User: The target is a DinB family protein from Actinomycetota: MDRDALLGREDEAWSAFVDAFAGLPDDRREVEGVVPGWSVKDLVWHCGYWADYVGDVLERISAGQPEPPDQDWEALNTMVAEDGKRLPWDEVIVAAERGRDRARAALIAMSDVTDAAASEFTDETFDHYEEHTAEIAAFAAAGKG

The starting binder is an antibody Fv: VH: QVQLQESGPGLVKPSETLSLTCTVSGFSPSDYKLHWVRQAPGKGLEWLGVINSNLITFYNTPFTSRLTISVDTSKNQFSLKLSSVTAADTAVYYCARGKYFSIKHWGQGTLVTVSS VL: EIVLTQSPDFQSVTPKEKVTITCRASQSIGDYLHWYQQKPDQSPKLLIKHVDIKMSGIPSRFSGSGSGTDFTLTINSLEAEDAATYYCQQSNTNIWTFGQGTKLEIK

Where do they meet?

Expert: The Fv sits on a largely helical, acidic surface running from Asp115 to Glu135, and also reaches Met1, Arg9 and Glu74. Target residues carry no prefix, while H: and L: mark the antibody's heavy and light chains, each numbered sequentially. Every structure and binding effect here is a computer prediction, not a measurement.

User: With that design as the template, what does H:F101L do? H:Phe101, in CDR-H3, rests against Asp127 and Glu130.

Expert: Predicted binding is much weaker. Leucine only grazes those residues, although H:Tyr100 gains a hydrogen bond to the Asp123 backbone. The broad ring probably covers this part of the helix in a way the smaller, branched side chain cannot.

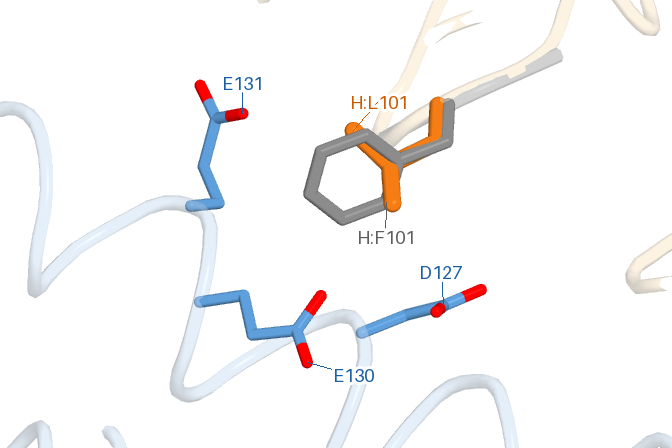
H:F101L beside Asp127, Glu130 and Glu131, with the old side chain gray, the new one orange and target residues blue. Throughout, dashed lines are the polar contacts of just the one model drawn; some don't hold up in repeat predictions, and the text doesn't count them.

User: H:Lys99, in the same loop, lies against Asp123. What about H:K99G?

Expert: This mutant scores far below the template. Glycine makes no lasting contact, H:Lys33 and H:Tyr100 lose some packing, and the salt bridge from L:Lys54 to Asp115 disappears. Removing a long, positive side chain likely costs both reach and attraction to the acidic surface.

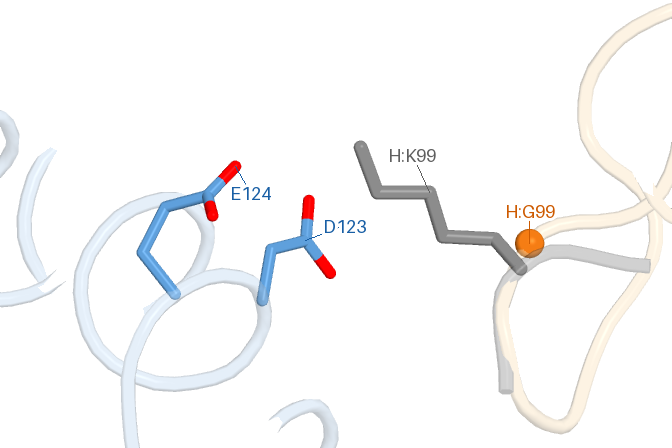
H:K99G near Asp123 and Glu124.

User: H:Pro29, in CDR-H1, has no lasting contact with the target. How does H:P29G fare?

Expert: It comes out ahead in the prediction and becomes the template. Glycine makes no contact either, but H:Asp31 now rests on His46 and hydrogen-bonds to both His46 and His128. Replacing rigid proline may let the loop settle against these histidines.

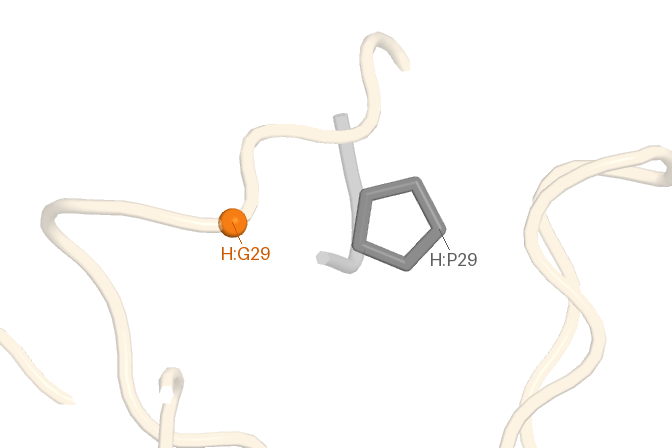
H:P29G, with the earlier binder overlaid on the mutant's pose.

User: L:Tyr32, in CDR-L1, hydrogen-bonds to Arg9 and Glu130. What happens with L:Y32Q?

Expert: The modelled interface deteriorates. Glutamine scarcely reaches either partner. Elsewhere, H:Asn54 replaces H:Leu55 against Pro36 and bonds to Glu135. Glutamine can form hydrogen bonds, but tyrosine's stiff ring presumably holds its hydroxyl where both partners can use it.

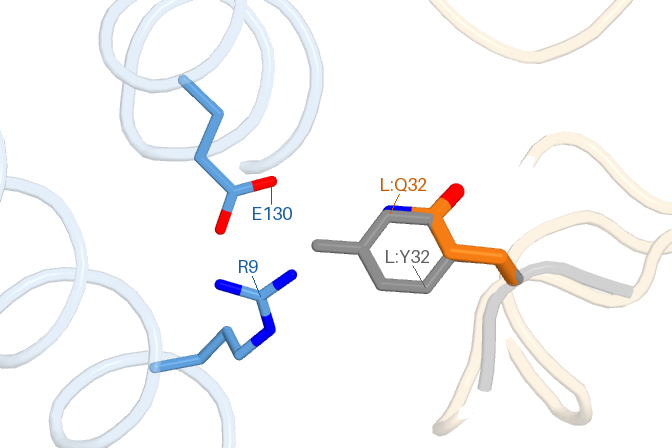
L:Y32Q with Arg9 and Glu130.

User: And H:Y100K? That CDR-H3 tyrosine lies across Asp123, Asp127, His128 and Glu131.

Expert: It scores level with the template, so tyrosine stays. Lysine keeps those contacts except Asp123, while H:Asn54 bonds to Glu135 and H:Leu55 leaves Pro36. A long side chain with a complementary charge may make up for the missing ring.

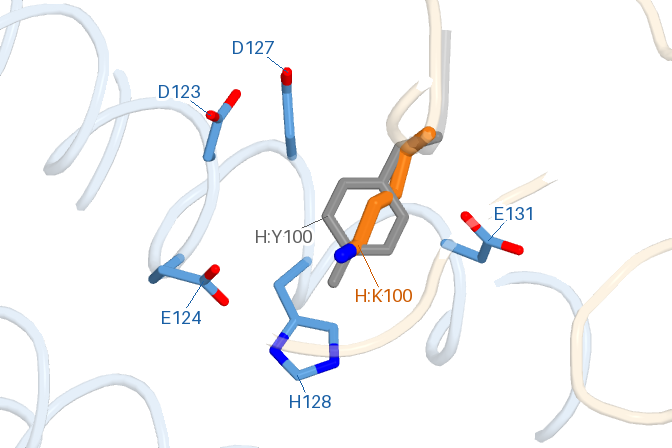
H:Y100K among Asp123, Asp127, His128 and Glu131.

User: L:Asp31, in CDR-L1, forms a salt bridge with Arg9. What does L:D31E give?

Expert: Weaker predicted binding. Glutamate forms the same bridge, so the contacts do not explain the result. Its extra length may simply be harder to accommodate.

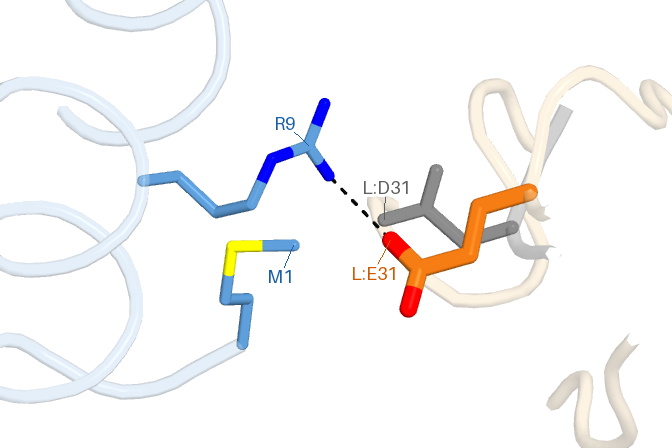
L:D31E near Met1 and Arg9.

User: In the current template, H:Lys99 touches Asp123 and forms a salt bridge with Glu124. How about H:K99H?

Expert: The mutant comes out far behind in the prediction. Histidine touches and hydrogen-bonds to Asp123, but the Glu124 bridge is gone, and H:Asp31 loses His46 and His128. Histidine is shorter and mostly uncharged, so both it and glycine suggest that this position needs a positive charge with reach.

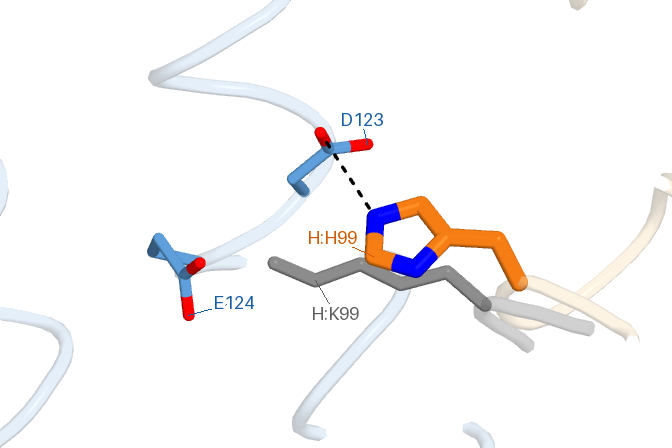
H:K99H beside Asp123 and Glu124.

User: L:Ile53, in CDR-L2, nestles against Met1, Ala118, Ser119 and Thr122. What is the effect of L:I53M?

Expert: Predicted binding is about the same, and isoleucine is kept. Methionine loses Met1 but retains the helix contacts, suggesting that either nonpolar side chain can cover this patch.

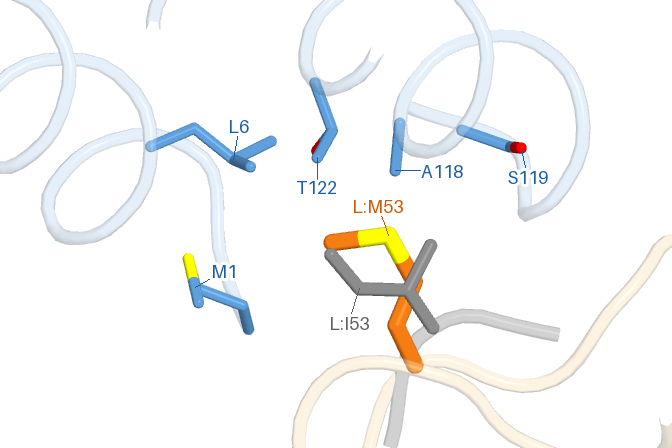
L:I53M with Met1, Ala118, Ser119 and Thr122.

User: The framework residue L:Lys49 lies against Ser119 and Thr122, hydrogen-bonds to the Ser119 side chain and backbone, and forms a salt bridge with Asp123. What follows from L:K49H?

Expert: The modelled interface deteriorates sharply. Histidine has no stable contact, and the Fv adopts a different pose. Lysine's charged tip can serve several oxygen atoms at once, which probably helps fix the antibody's orientation.

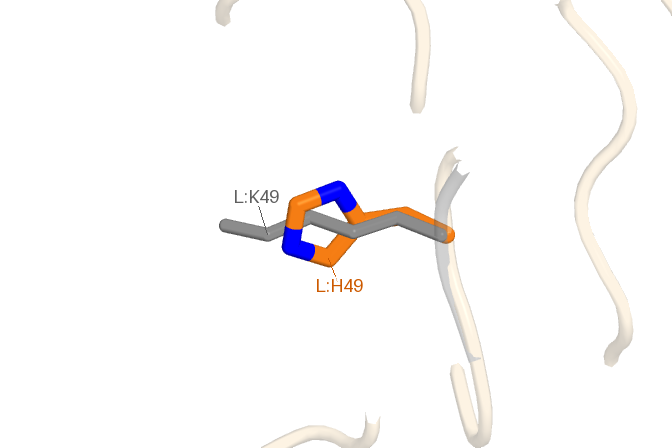
L:K49H, with the earlier binder overlaid on the mutant's pose.

User: H:Asn52, in CDR-H2, does not consistently touch the target. What does H:N52A do?

Expert: It scores above the template and is carried forward with H:P29G. Alanine also stays off the target, but neighbouring H:Ser53 now meets Val35, while H:Leu55 loses Pro36. The benefit seems indirect, perhaps because a smaller side chain lets the loop sit differently.

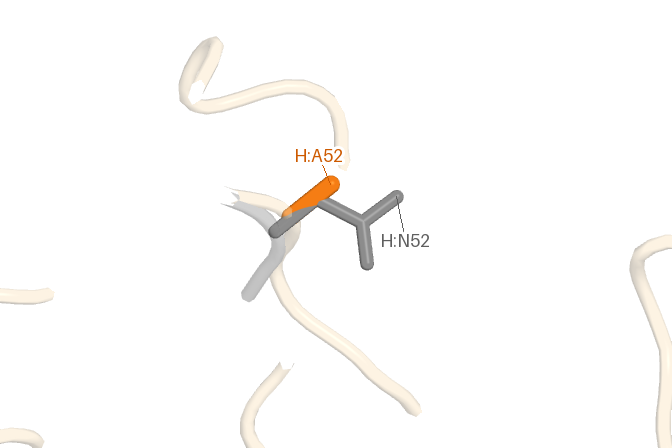
Close-up of H:N52A.

User: H:Asp31 now rests on His46 and hydrogen-bonds to His46 and His132. How does H:D31Y compare?

Expert: The prediction is roughly a tie, so aspartate remains. Tyrosine gives up the hydrogen bonds and leans on Trp38 and His46. H:Leu55 regains Pro36 and H:Tyr100 regains Asp123, while H:Ser53 loses Val35. Aromatic packing may offset the lost polar bonds.

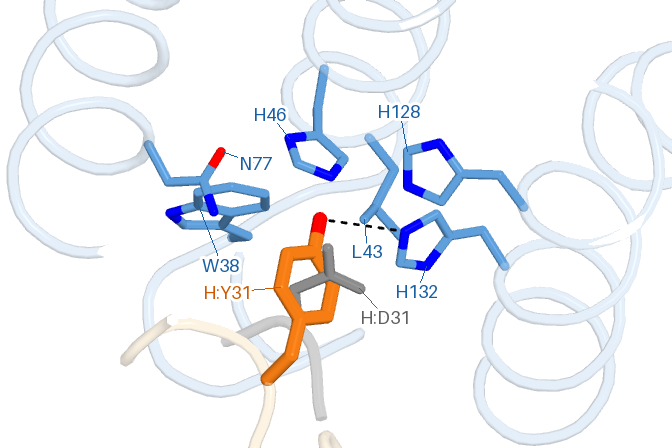
H:D31Y among Trp38, His46, His128 and His132.

User: What about L:H50R? This CDR-L2 histidine touches Asp127 and hydrogen-bonds to it.

Expert: Predicted binding hardly changes, and the mutation is not kept. Arginine forms a salt bridge with Asp127 and reaches Phe126, but also comes close to Arg9, so repulsion may cancel the gain. In the heavy chain, contacts with Asn77 and Pro36 appear and the one with Val35 is lost.

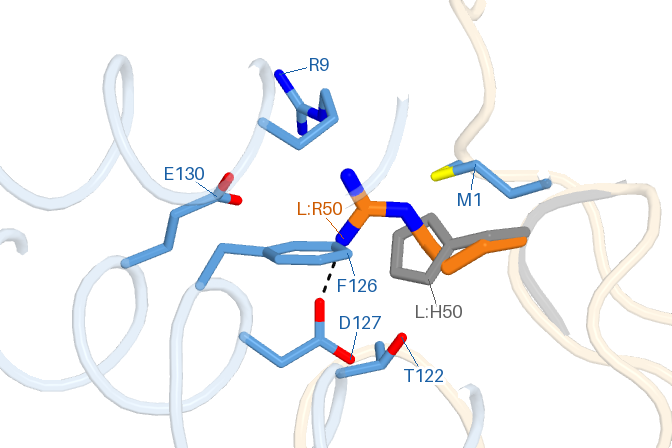
L:H50R near Arg9, Phe126 and Asp127.

User: H:Ser30, in CDR-H1, touches Trp38. What happens with H:S30I?

Expert: The modelled interface improves, and the mutation joins the template. Isoleucine fits among Val35, Trp38, His46, Asn77 and His132. H:Asp31 also settles against His128, H:Leu55 against Pro36 and H:Tyr100 against Asp123. The larger nonpolar side chain probably fills a ring-lined hollow that serine leaves mostly empty.

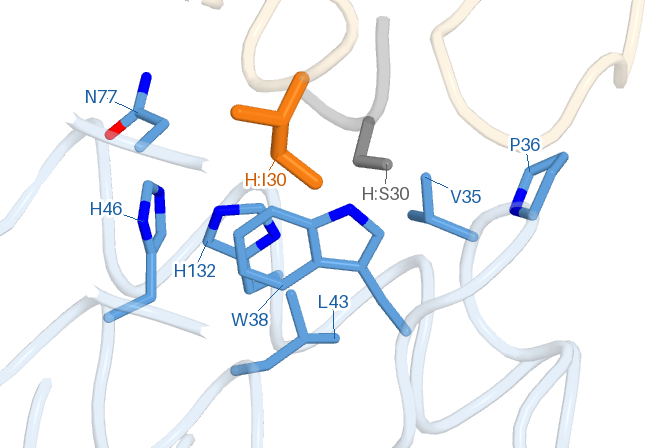
H:S30I with Val35, Trp38, His46, Asn77 and His132.

User: L:Asp52, in CDR-L2, hydrogen-bonds to the backbone of Met1. And L:D52I?

Expert: It scores about even with the template, which stays as it is. Isoleucine rests against Met1 instead, apparently exchanging a hydrogen bond for nonpolar contact of similar worth.

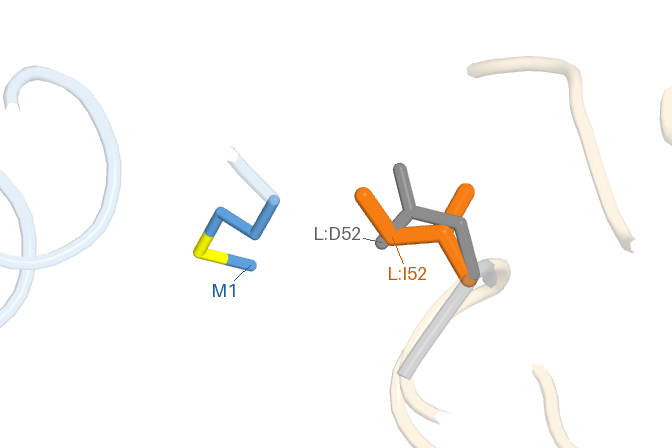
L:D52I beside Met1.

User: L:Met55, in the same loop, only brushes Ser119. What does L:M55L change?

Expert: The prediction is essentially unchanged, so methionine stays. Leucine brushes Ser119 just as lightly, and the position is probably too peripheral for this swap to matter.

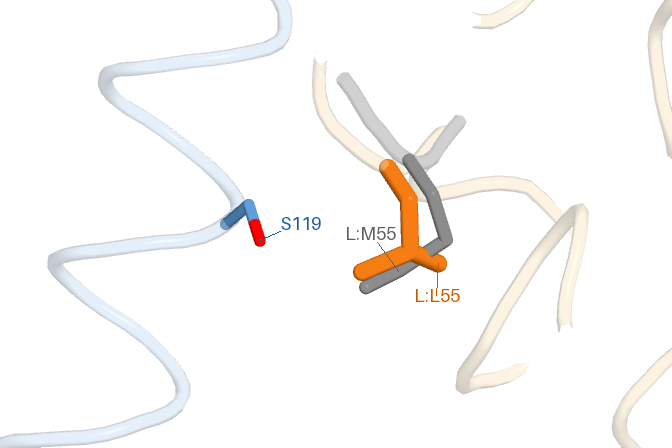
L:M55L near Ser119.

User: How does L:D31A fare, given the salt bridge between L:Asp31 and Arg9?

Expert: It comes out neither ahead nor behind in the prediction, and aspartate is retained. Alanine hardly reaches Arg9, so the bridge seems to add little, as is common when water competes for the charges. Since glutamate keeps the bridge yet scores lower, compactness may matter more here than charge.

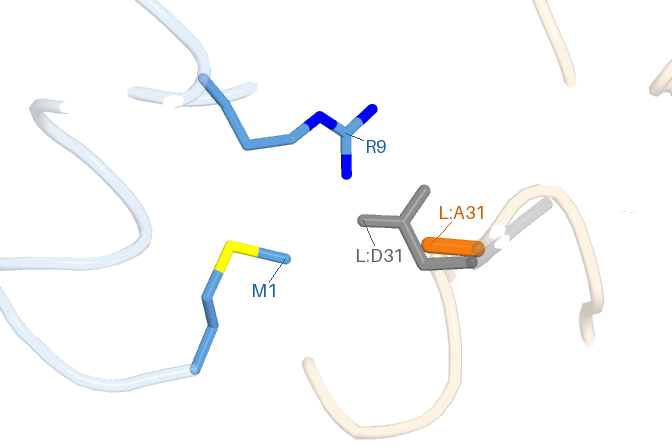
L:D31A with Met1 and Arg9.

User: Which design is best overall?

Expert: The one carrying H:P29G, H:S30I and H:N52A: VH: QVQLQESGPGLVKPSETLSLTCTVSGFSGIDYKLHWVRQAPGKGLEWLGVIASNLITFYNTPFTSRLTISVDTSKNQFSLKLSSVTAADTAVYYCARGKYFSIKHWGQGTLVTVSS VL: EIVLTQSPDFQSVTPKEKVTITCRASQSIGDYLHWYQQKPDQSPKLLIKHVDIKMSGIPSRFSGSGSGTDFTLTINSLEAEDAATYYCQQSNTNIWTFGQGTKLEIK

Its predicted binding is far stronger than that of the starting design, and its interface is modelled with confidence.

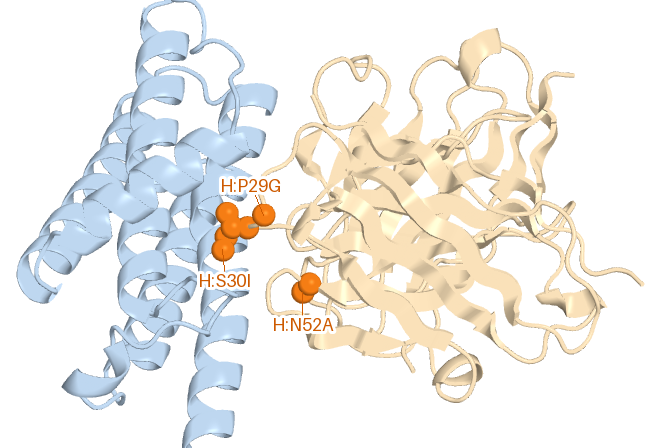
The whole final complex, with the target pale blue, the binder pale orange and the side chains changed from the start as orange spheres.

User: What does this target want from a binder?

Expert: The predictions favor lysines facing the acidic helical surface, with H:Lys99 at Glu124 and L:Lys49 at Ser119 and Asp123. They also favor aromatic side chains nearby, with H:Phe101 covering Asp127 and Glu130 and L:Tyr32 bonding to Arg9 and Glu130. Beside Trp38 and His46, they prefer the nonpolar bulk of H:Ile30. Small residues, H:Gly29 and H:Ala52, help without touching the target, probably by positioning their neighbours.

There is more latitude at H:Asp31, H:Tyr100, L:His50, L:Asp52, L:Ile53 and L:Met55, though each is tested with only one alternative. The predictions argue against replacing either key lysine with a shorter, neutral residue, giving up the ring of H:Phe101 or L:Tyr32, or lengthening L:Asp31 to glutamate.